Target, the helix-turn-helix of DnaA from Pedobacter (possibly one domain of the full protein): MKNIKEYKSIKTYTADLQLSRLELITDFVVYEYKIDRAELFSRTRKRVISEARRKIAFLGRMFYNISGDIIAKYLHVNNEWICQLIYTAWDYVSVDKEYYEEIQKLMVKLQMYHNVTLKPLI
Binder, the starting nanobody: QVQLVESGGGLVQAGGSLRLSCVVSGSTAGAKMMGWYRQAPGKQRELVAAIFKGGLTLYVDSVKGRFTISKDNAKKTVYLQMNSLKPEDTADYFCNLELGKSFDDDVWGQGTQVTVSS

Structure prediction before any mutation:
């Protein structure tokens, strides 16, 4: 377990990069679903906003392996809520074909967005 | 204590194939997902493929159609079959087990290097 910190992507500057990746995902989700960006960080429980938060958390975890602690601080929610969002998304992907297909489409689009927006480090 | 050990990496020519294995020691009770990630020099670690508890699979676009993730529950092993390899697939490949019971509750292996020569 502690050897996970030997992977260079986990060192201190990965926190800054993880936040940058969350901003990229947020911009993508806001555009894709026509979400009011400010509502993502509010206390609203509107279904469309809750689903957007779930997608941001899940994509951040799956695509970039962003820590749940950073996601929780980013979205202004507690750690238990982030765990529930991510767990629920995993369950949905495992049993709900429509949700699985939606996530697959989002992954493809996010990868294209990533490739256009971010340059590899040299 | 859960541990993951990857194997099957190596040097291969473009167009070739490799099969990576990830053997899990310890309990996998409650595991939600197993995945393969890769990290090229100077780049961030990225998802390659995932297999969920229910058997559904997910692939990043750059490997879809070329890579296949699968599992053997009896051997507690997850595989990544990599076909039609390209130089851009060169990276350290890591296995990940997502337990999903508590905050940041995942396990990583040490990695296995894949080098694809042109």
């Amino acid at each position: 377990m502690k050897n996970i910190k030997e992977y260079k992507s986990i060192k201190t500057y990965t926190a800054d990069l993880q936040l940058s990746r969350l901003e990229l995902i947020t911009d993508f989700v806001v555009y894709e679903y026509k979400i009011d960006r400010a509502e993502l960080f509010s206390r609203t429980r509107k279904r469309v906003i809750s689903e957007a938060r779930r997608k941001i958390a899940f994509l951040g975890r799956m695509f970039y392996n962003i820590s749940g602690d950073i996601i929780a601080k980013y979205l202004h929610v507690n750690n238990e809520w982030i765990c529930q969002l991510i767990y629920t998304a995993w369950d949905y992907v495992s049993v709900d074909k429509e949700y699985y297909e939606e996530i697959q489409k989002l992954m493809v689009k996010l990868q294209m967005y990533h490739n256009v927006t971010l340059k590899p480090l040299i | 204590q859960v541990q993951l050990v990857e194997s099957g990496g190596g040097l291969v020519q473009a167009g070739g194939s490799l099969r990576l294995s990830c053997v899990v020691s310890g309990s996998t009770a409650g595991a939600k997902m197993m995945g393969w990630y890769r990290q090229a020099p100077g780049k961030q670690r990225e998802l390659v493929a995932a297999i969920f508890k229910g058997g559904l699979t997910l692939y990043v676009d750059s490997v879809k159609g070329r890579f296949t993730i699968s599992k053997d529950n009896a051997k507690k092993t997850v595989y990544l079959q990599m076909n039609s390899l390209k130089p851009e697939d060169t990276a350290d490949y890591f296995c990940n087990l997502e337990l999903g019971k508590s905050f940041d509750d995942d396990v990583w292996g040490q990695g296995t290097q894949v080098t694809v020569s042109s």

Residues are numbered sequentially along each chain. Every structure and ranking here is a prediction model's view of the interface, not a laboratory finding.

The site lies mostly on target helices. F58, M62, W90 and V93 offer a greasy, aromatic surface, with Y100, Q104 and M107 to one side. Elsewhere, G68, D69, N79 and C83 surround another contact area, near the positively charged R61. The starting binder places F52 and L58 of CDR2 on the first two areas and F103 of CDR3 on the third, while E98, D104 and D106 of CDR3 form salt bridges with R61. This design serves as the running best to begin with.

Round 1. What happens with G to N at position 54 in CDR2 and D to Y at position 104 in CDR3? G54 only grazes target S94. D104 pairs with R61, touches S67 and hydrogen-bonds the backbone of G68.

Prediction: the double swap ranks far lower, and the running best stays. Neither new side chain is placed confidently. A likely factor is charge, since tyrosine cannot replace aspartate's salt bridge with R61.

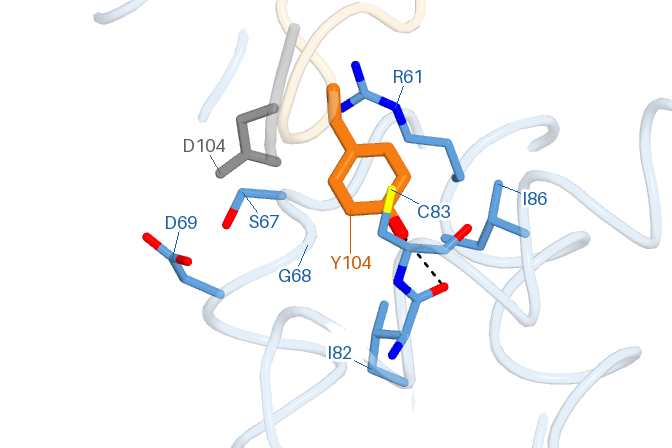
D to Y at position 104, with the old side chain gray, the new one orange and target residues including R61, S67, G68 and D69 blue. Here and below, any dashes link polar atoms that lie close in one sampled model; the text follows the consensus of the predictions, so the two can differ.

Round 2. Can the binder take F to Q at position 52, E to D at 98 and F to R at 103? F52 sits against target F58, M62, W90, V93 and S94. E98 pairs with R61 and touches W90, while F103 covers G68, D69, N79 and C83.

Prediction: it ranks lower, so nothing carries forward. The model finds no dependable placement for the three replacements. Losing two aromatic rings from greasy surroundings may contribute, though the swaps cannot be separated.

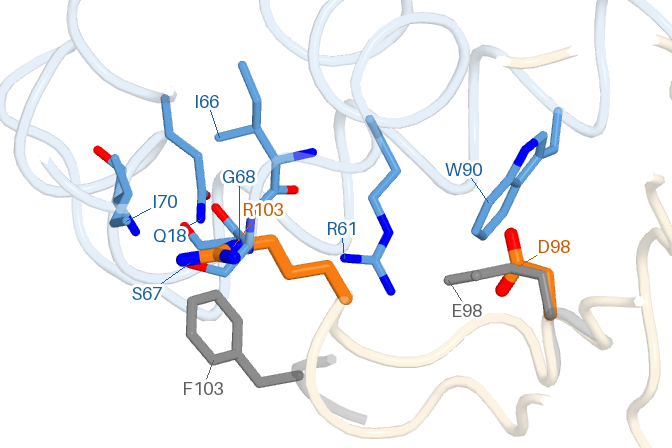
F to R at position 103 and E to D at 98, laid onto the earlier pose near target R61, S67, G68 and W90.

Round 3. What if F becomes S at position 52, S becomes V at 102 and D becomes I at 106? F52 holds the F58, M62 and W90 surface, S102 makes a backbone hydrogen bond to Y87, and D106 pairs with R61.

Prediction: this version is expected to bind far more weakly, and the running best is unchanged. No new contact can be read with confidence. Serine is too small to fill phenylalanine's space, which probably matters here.

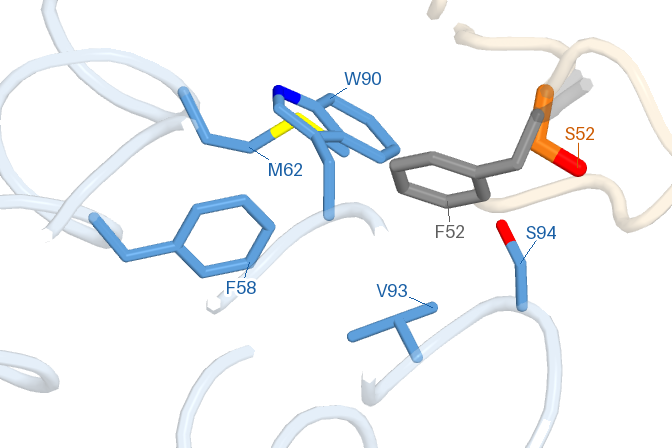
F to S at position 52, beside target F58, M62, W90, V93 and S94.

Round 4. How much changes with A to V at position 31 in CDR1, E to Q at 98 and D to G at 106? A31 has no steady target contact. E98 and D106 both pair with R61, and E98 also touches W90.

Prediction: the ranking is about level, so the running best stays. Q98 keeps W90 but loses the salt bridge, while V31 and G106 make no steady contact. Perhaps D104, left in place, still answers R61's charge.

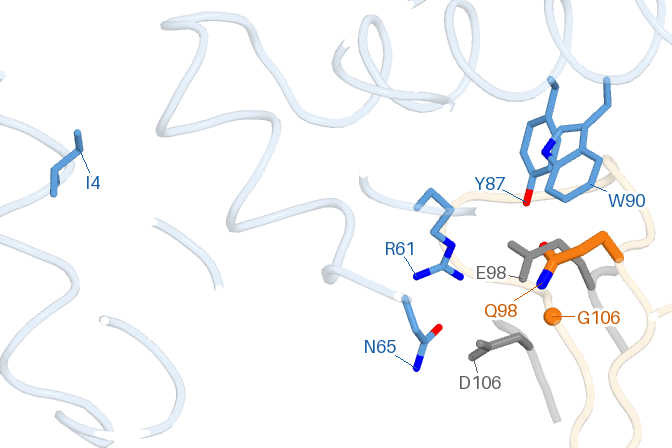
E to Q at position 98 and D to G at 106, near target R61, N65, Y87 and W90.

Round 5. Can one aromatic stand in for another? The swaps are M to F at position 33 in CDR1, F to Y at 52 and F to Y at 103. M33 touches target M62; F52 and F103 cover their two separate surfaces.

Prediction: it ranks far lower and is set aside. All three new side chains lack a confident placement. The contacts do not show which swap is responsible.

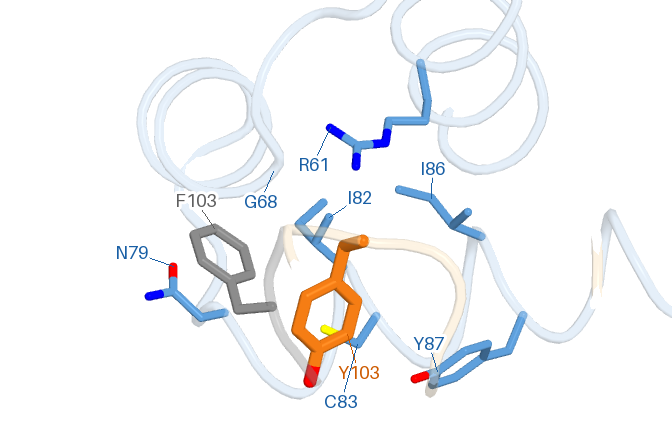
F to Y at position 103, laid onto the earlier pose near target G68, N79, I82 and C83.

Round 6. What follows from L to T at position 56, T to S at 57 and E to R at 98? L56 rests on Y100, T57 makes a backbone hydrogen bond to the same residue, and E98 pairs with R61.

Prediction: binding is modelled as far weaker, and the running best holds. The new contacts are unresolved. Arginine at 98 puts a positive charge where a negative one faced R61, so repulsion is a plausible contributor.

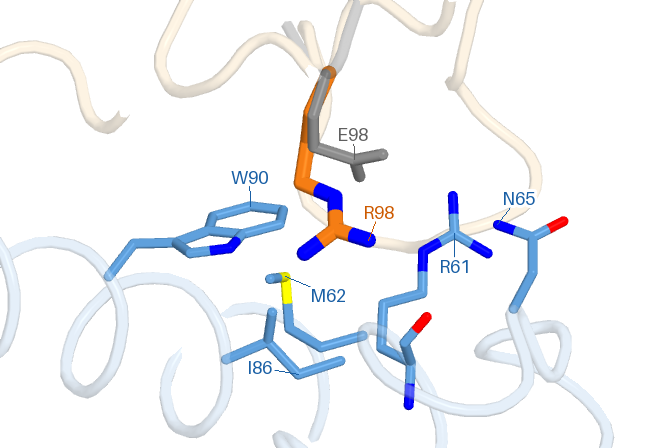
E to R at position 98, laid onto the earlier pose near target R61, M62 and W90.

Round 7. Does E to R at position 98 fare differently alongside F to S at 103 and D to G at 106? E98 and D106 both pair with R61, and F103 packs against G68, D69, N79 and C83.

Prediction: the trio ranks lower, and the running best remains. Again, none of the new residues settles reliably. Two negative charges near R61 are gone and a positive one is added, which may be unfavorable.

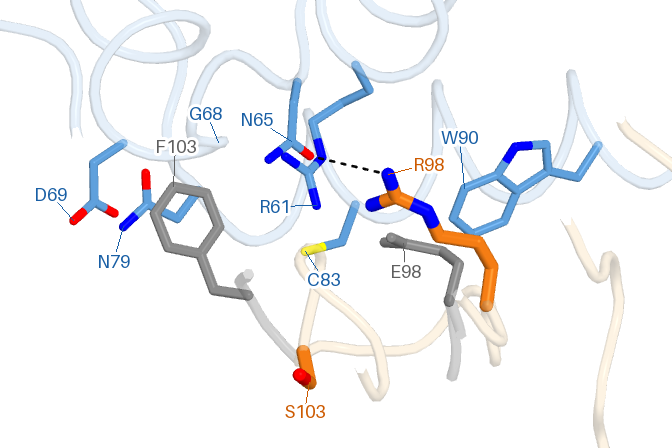
F to S at position 103 and E to R at 98, near target R61, G68, N79 and W90.

Round 8. What if F becomes K at position 52 while D becomes N at 106? F52 lies against F58, M62, W90, V93 and S94; D106 pairs with R61.

Prediction: this pair ranks far lower and is not kept. Neither replacement has a trustworthy pose. Lysine's charge is probably a poor match for the greasy surface that F52 covers.

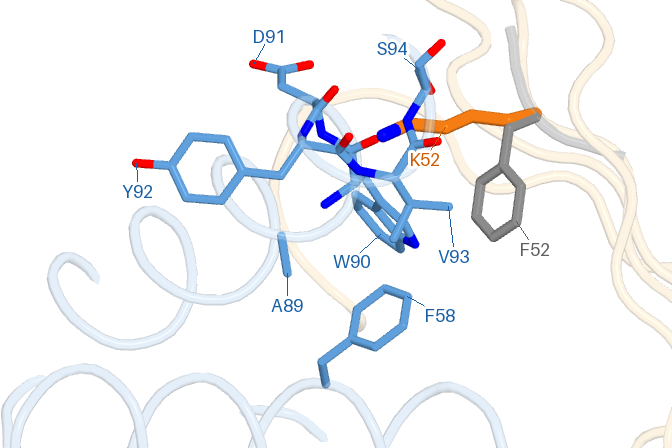
F to K at position 52, laid onto the earlier pose near target F58, W90, V93 and S94.

Round 9. How does the binder respond to L to T at position 58 in CDR2, S to W at 102 and F to Q at 103? L58 touches Y100, Q104 and M107, S102 makes a backbone hydrogen bond to Y87, and F103 packs around G68 and C83.

Prediction: far weaker binding is expected, so the running best stays. The model cannot place the new side chains with assurance. Threonine and glutamine offer less greasy surface than the residues they replace, a possible part of the cause.

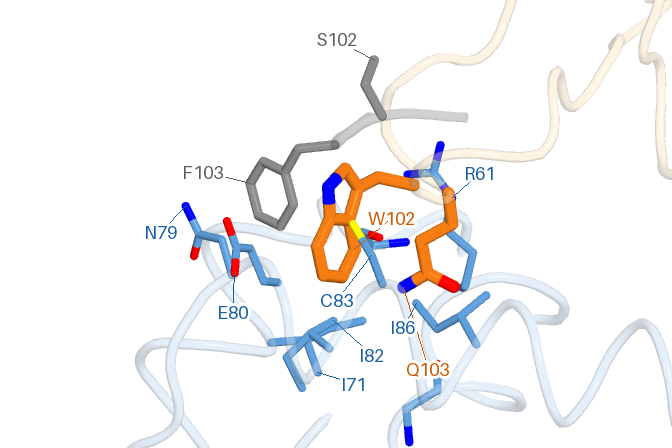
F to Q at position 103 and S to W at 102, laid onto the earlier pose near target R61, N79, I82 and C83.

Round 10. Would a flexible greasy side chain serve at position 52? Here F becomes M, with G to S at 100 and F to R at 103. F52 covers the F58 and W90 surface, G100 makes a backbone hydrogen bond to Y87, and F103 packs near D69 and N79.

Prediction: the variant ranks far lower and is dropped. Its new contacts stay uncertain. With three swaps together, the contacts cannot say which one hurts.

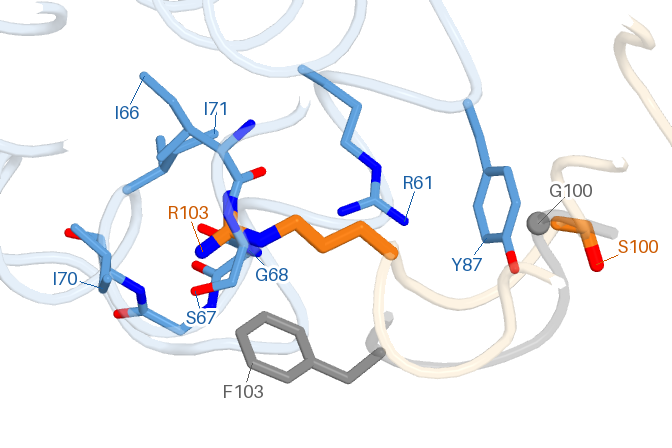
F to R at position 103 and G to S at 100, laid onto the earlier pose near target R61, G68, D69 and Y87.

Round 11. Can CDR2 carry more bulk, with G to I at position 54 and L to Y at 56? G54 barely meets S94, and L56 rests on Y100.

Prediction: it ranks lower, leaving the running best alone. Neither bulkier residue is positioned confidently. Crowding is possible, but no contact confirms it.

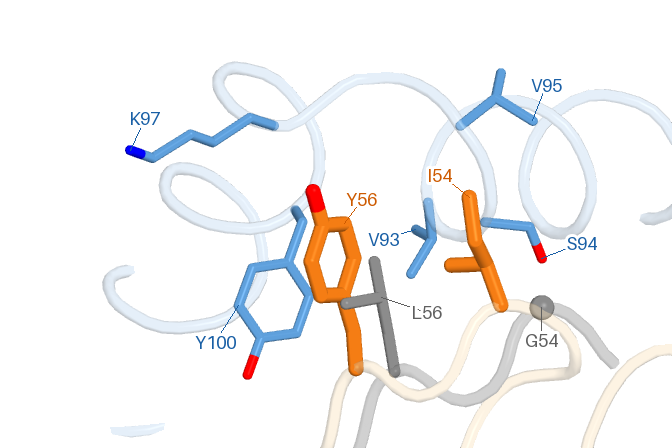
L to Y at position 56 and G to I at 54, near target V93, S94, K97 and Y100.

Round 12. What do larger rings do when L becomes F at position 58 and G becomes F at 100, with D to N at 106? L58 touches Y100, Q104 and M107, G100 makes a backbone hydrogen bond to Y87, and D106 pairs with R61.

Prediction: the ranking barely moves, and the running best stays. F58 keeps Q104 and M107 but trades Y100 for M62. F100 packs on Y87, while N106 only grazes R61 and N65. Elsewhere, F52 loses F58 of the target and F94 loses Y7. New aromatic contacts may offset those losses.

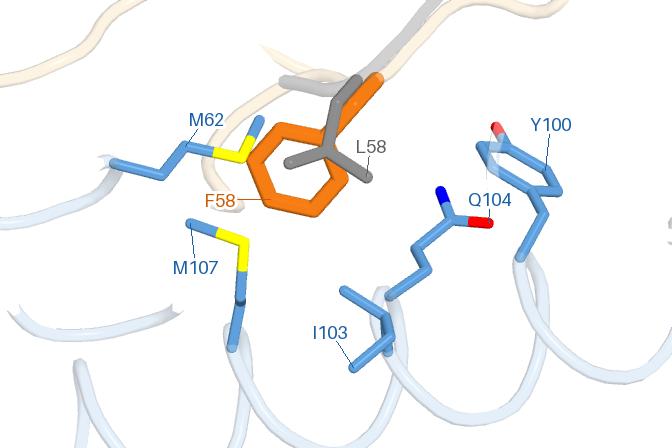
L to F at position 58, near target M62, Y100, Q104 and M107.

Round 13. What if L becomes N at position 56 and F becomes Y at 103? L56 rests on Y100; F103 packs against G68, D69, N79 and C83.

Prediction: the pair ranks higher and becomes the running best. N56 keeps Y100 and its side chain hydrogen-bonds the backbone of V93. Y103 keeps its earlier contacts, adds I82 and a hydrogen bond to N79, and makes a backbone hydrogen bond to R61. L58 gains M62 as M33 loses it. The added polar groups probably help, but their shares are unknown.

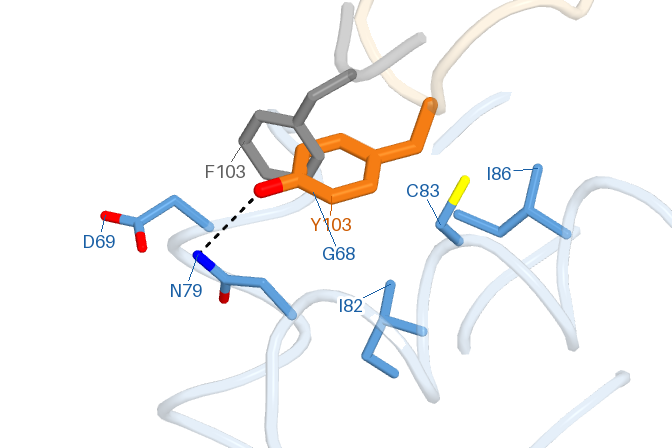
F to Y at position 103, with the old binder laid onto the new pose near target G68, D69, N79 and C83.

Round 14. With N56 and Y103 in place, what do E to A at position 98, G to S at 100 and S to D at 102 do? E98 pairs with R61 and touches W90. G100 and S102 now only brush Y87 and C83.

Prediction: this trio is predicted to bind more tightly and is carried forward. A98 keeps W90 without the salt bridge, S100 packs on Y87, and D102 has no steady contact. M33 regains M62; Y103 gains S67 but loses D69 and N79. The small alanine may suit W90, yet the contacts do not fully explain the gain.

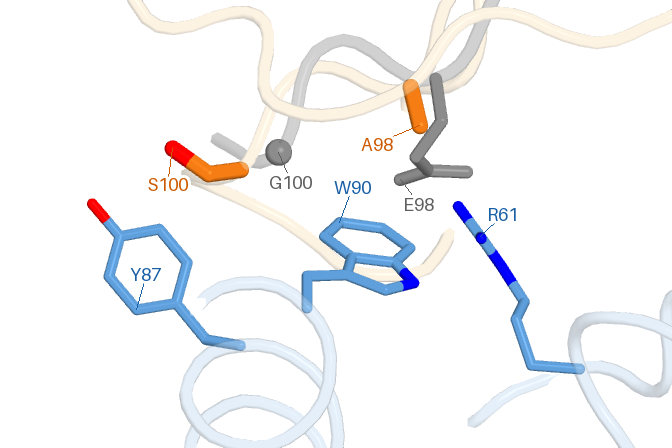
E to A at position 98 and G to S at 100, near target R61, Y87 and W90.

Round 15. What happens on going from N to R at position 56, L to K at 99 and Y back to F at 103? N56 touches Y100 and hydrogen-bonds the backbone of V93. L99 grazes W90. Y103 touches R61, S67, G68 and I86, and its side chain hydrogen-bonds the backbone of I66.

Prediction: the new version ranks higher and takes over as the running best. R56 reaches the backbones of V93 and S94 and packs on K97 and Y100. K99 merely brushes Y87. F103 packs on R61 and N65, with a backbone hydrogen bond to S67, and D102 now hydrogen-bonds the backbone of G68. Some framework contacts are lost. Arginine's length and polarity likely favor the wider contact at 56, though the swaps are not isolated.

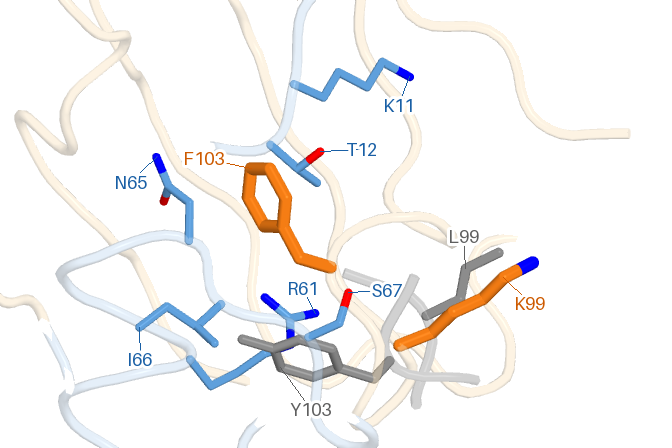
Y to F at position 103 and L to K at 99, with the old binder laid onto the new pose near target R61, N65, I66 and S67.

Round 16. Can CDR3 be trimmed, with D to S at position 102, F to G at 103 and D to E at 106? D102 hydrogen-bonds the backbones of G68 and D69, despite a like charge near D69. F103 packs on R61 and N65, and D106 pairs with R61.

Prediction: it ranks far lower, so the running best stays. The pose shifts. E106 keeps the salt bridge, but S102 and G103 make only backbone hydrogen bonds, to Y87 and R61. Backbone hydrogen bonds from R45, S100 and K101 disappear, while Y37, Q44 and L47 gain contacts. Glycine has no side chain to replace the ring's packing, a likely part of the loss.

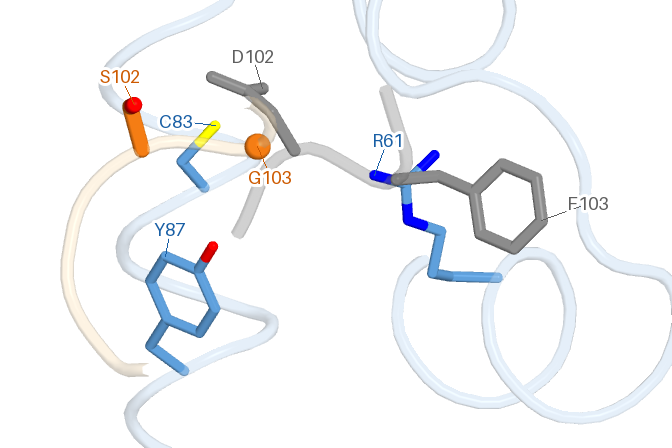
F to G at position 103 and D to S at 102, with the old binder laid onto the new pose near target R61, C83 and Y87.

The overall best is the round 15 design, which ranks far higher than the start: QVQLVESGGGLVQAGGSLRLSCVVSGSTAGAKMMGWYRQAPGKQRELVAAIFKGGRTLYVDSVKGRFTISKDNAKKTVYLQMNSLKPEDTADYFCNLAKSKDFDDDVWGQGTQVTVSS

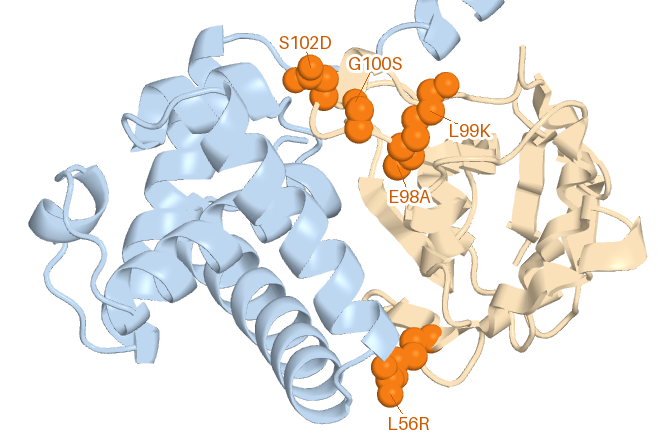
The whole final complex, with the target pale blue, the binder pale orange and side chains that differ from the start shown as orange spheres.

What does this target want from a binder? The predictions favor keeping F52 on F58, M62, W90 and V93: Q, S, Y, K and M there all appear in lower-ranked rounds, though never alone. They also favor L58 beside Y100, Q104 and M107; F is tolerated in a level round, while T appears in a far lower one.

At 56, a long polar side chain that meets Y100 and the backbones of V93 and S94 looks best. N and R appear in improving rounds, T and Y in lower-ranked ones.

At 98, a small neutral residue against W90 is favored. The salt bridge there looks dispensable, while R beside R61 is a poor bet. D106 keeps its salt bridge in the final design, but level rounds with G and N suggest it is not essential.

At 103, an aromatic ring is the safer choice. Y and F both appear in improving rounds, although Y also sits in a poor one; R, S, Q and G appear only in lower-ranked ones. D102 offers hydrogen bonds to the backbones of G68 and D69, with some doubt because D69 carries the same charge. Above all, avoid stripping out greasy or aromatic contacts, and treat every lesson from combined swaps as provisional.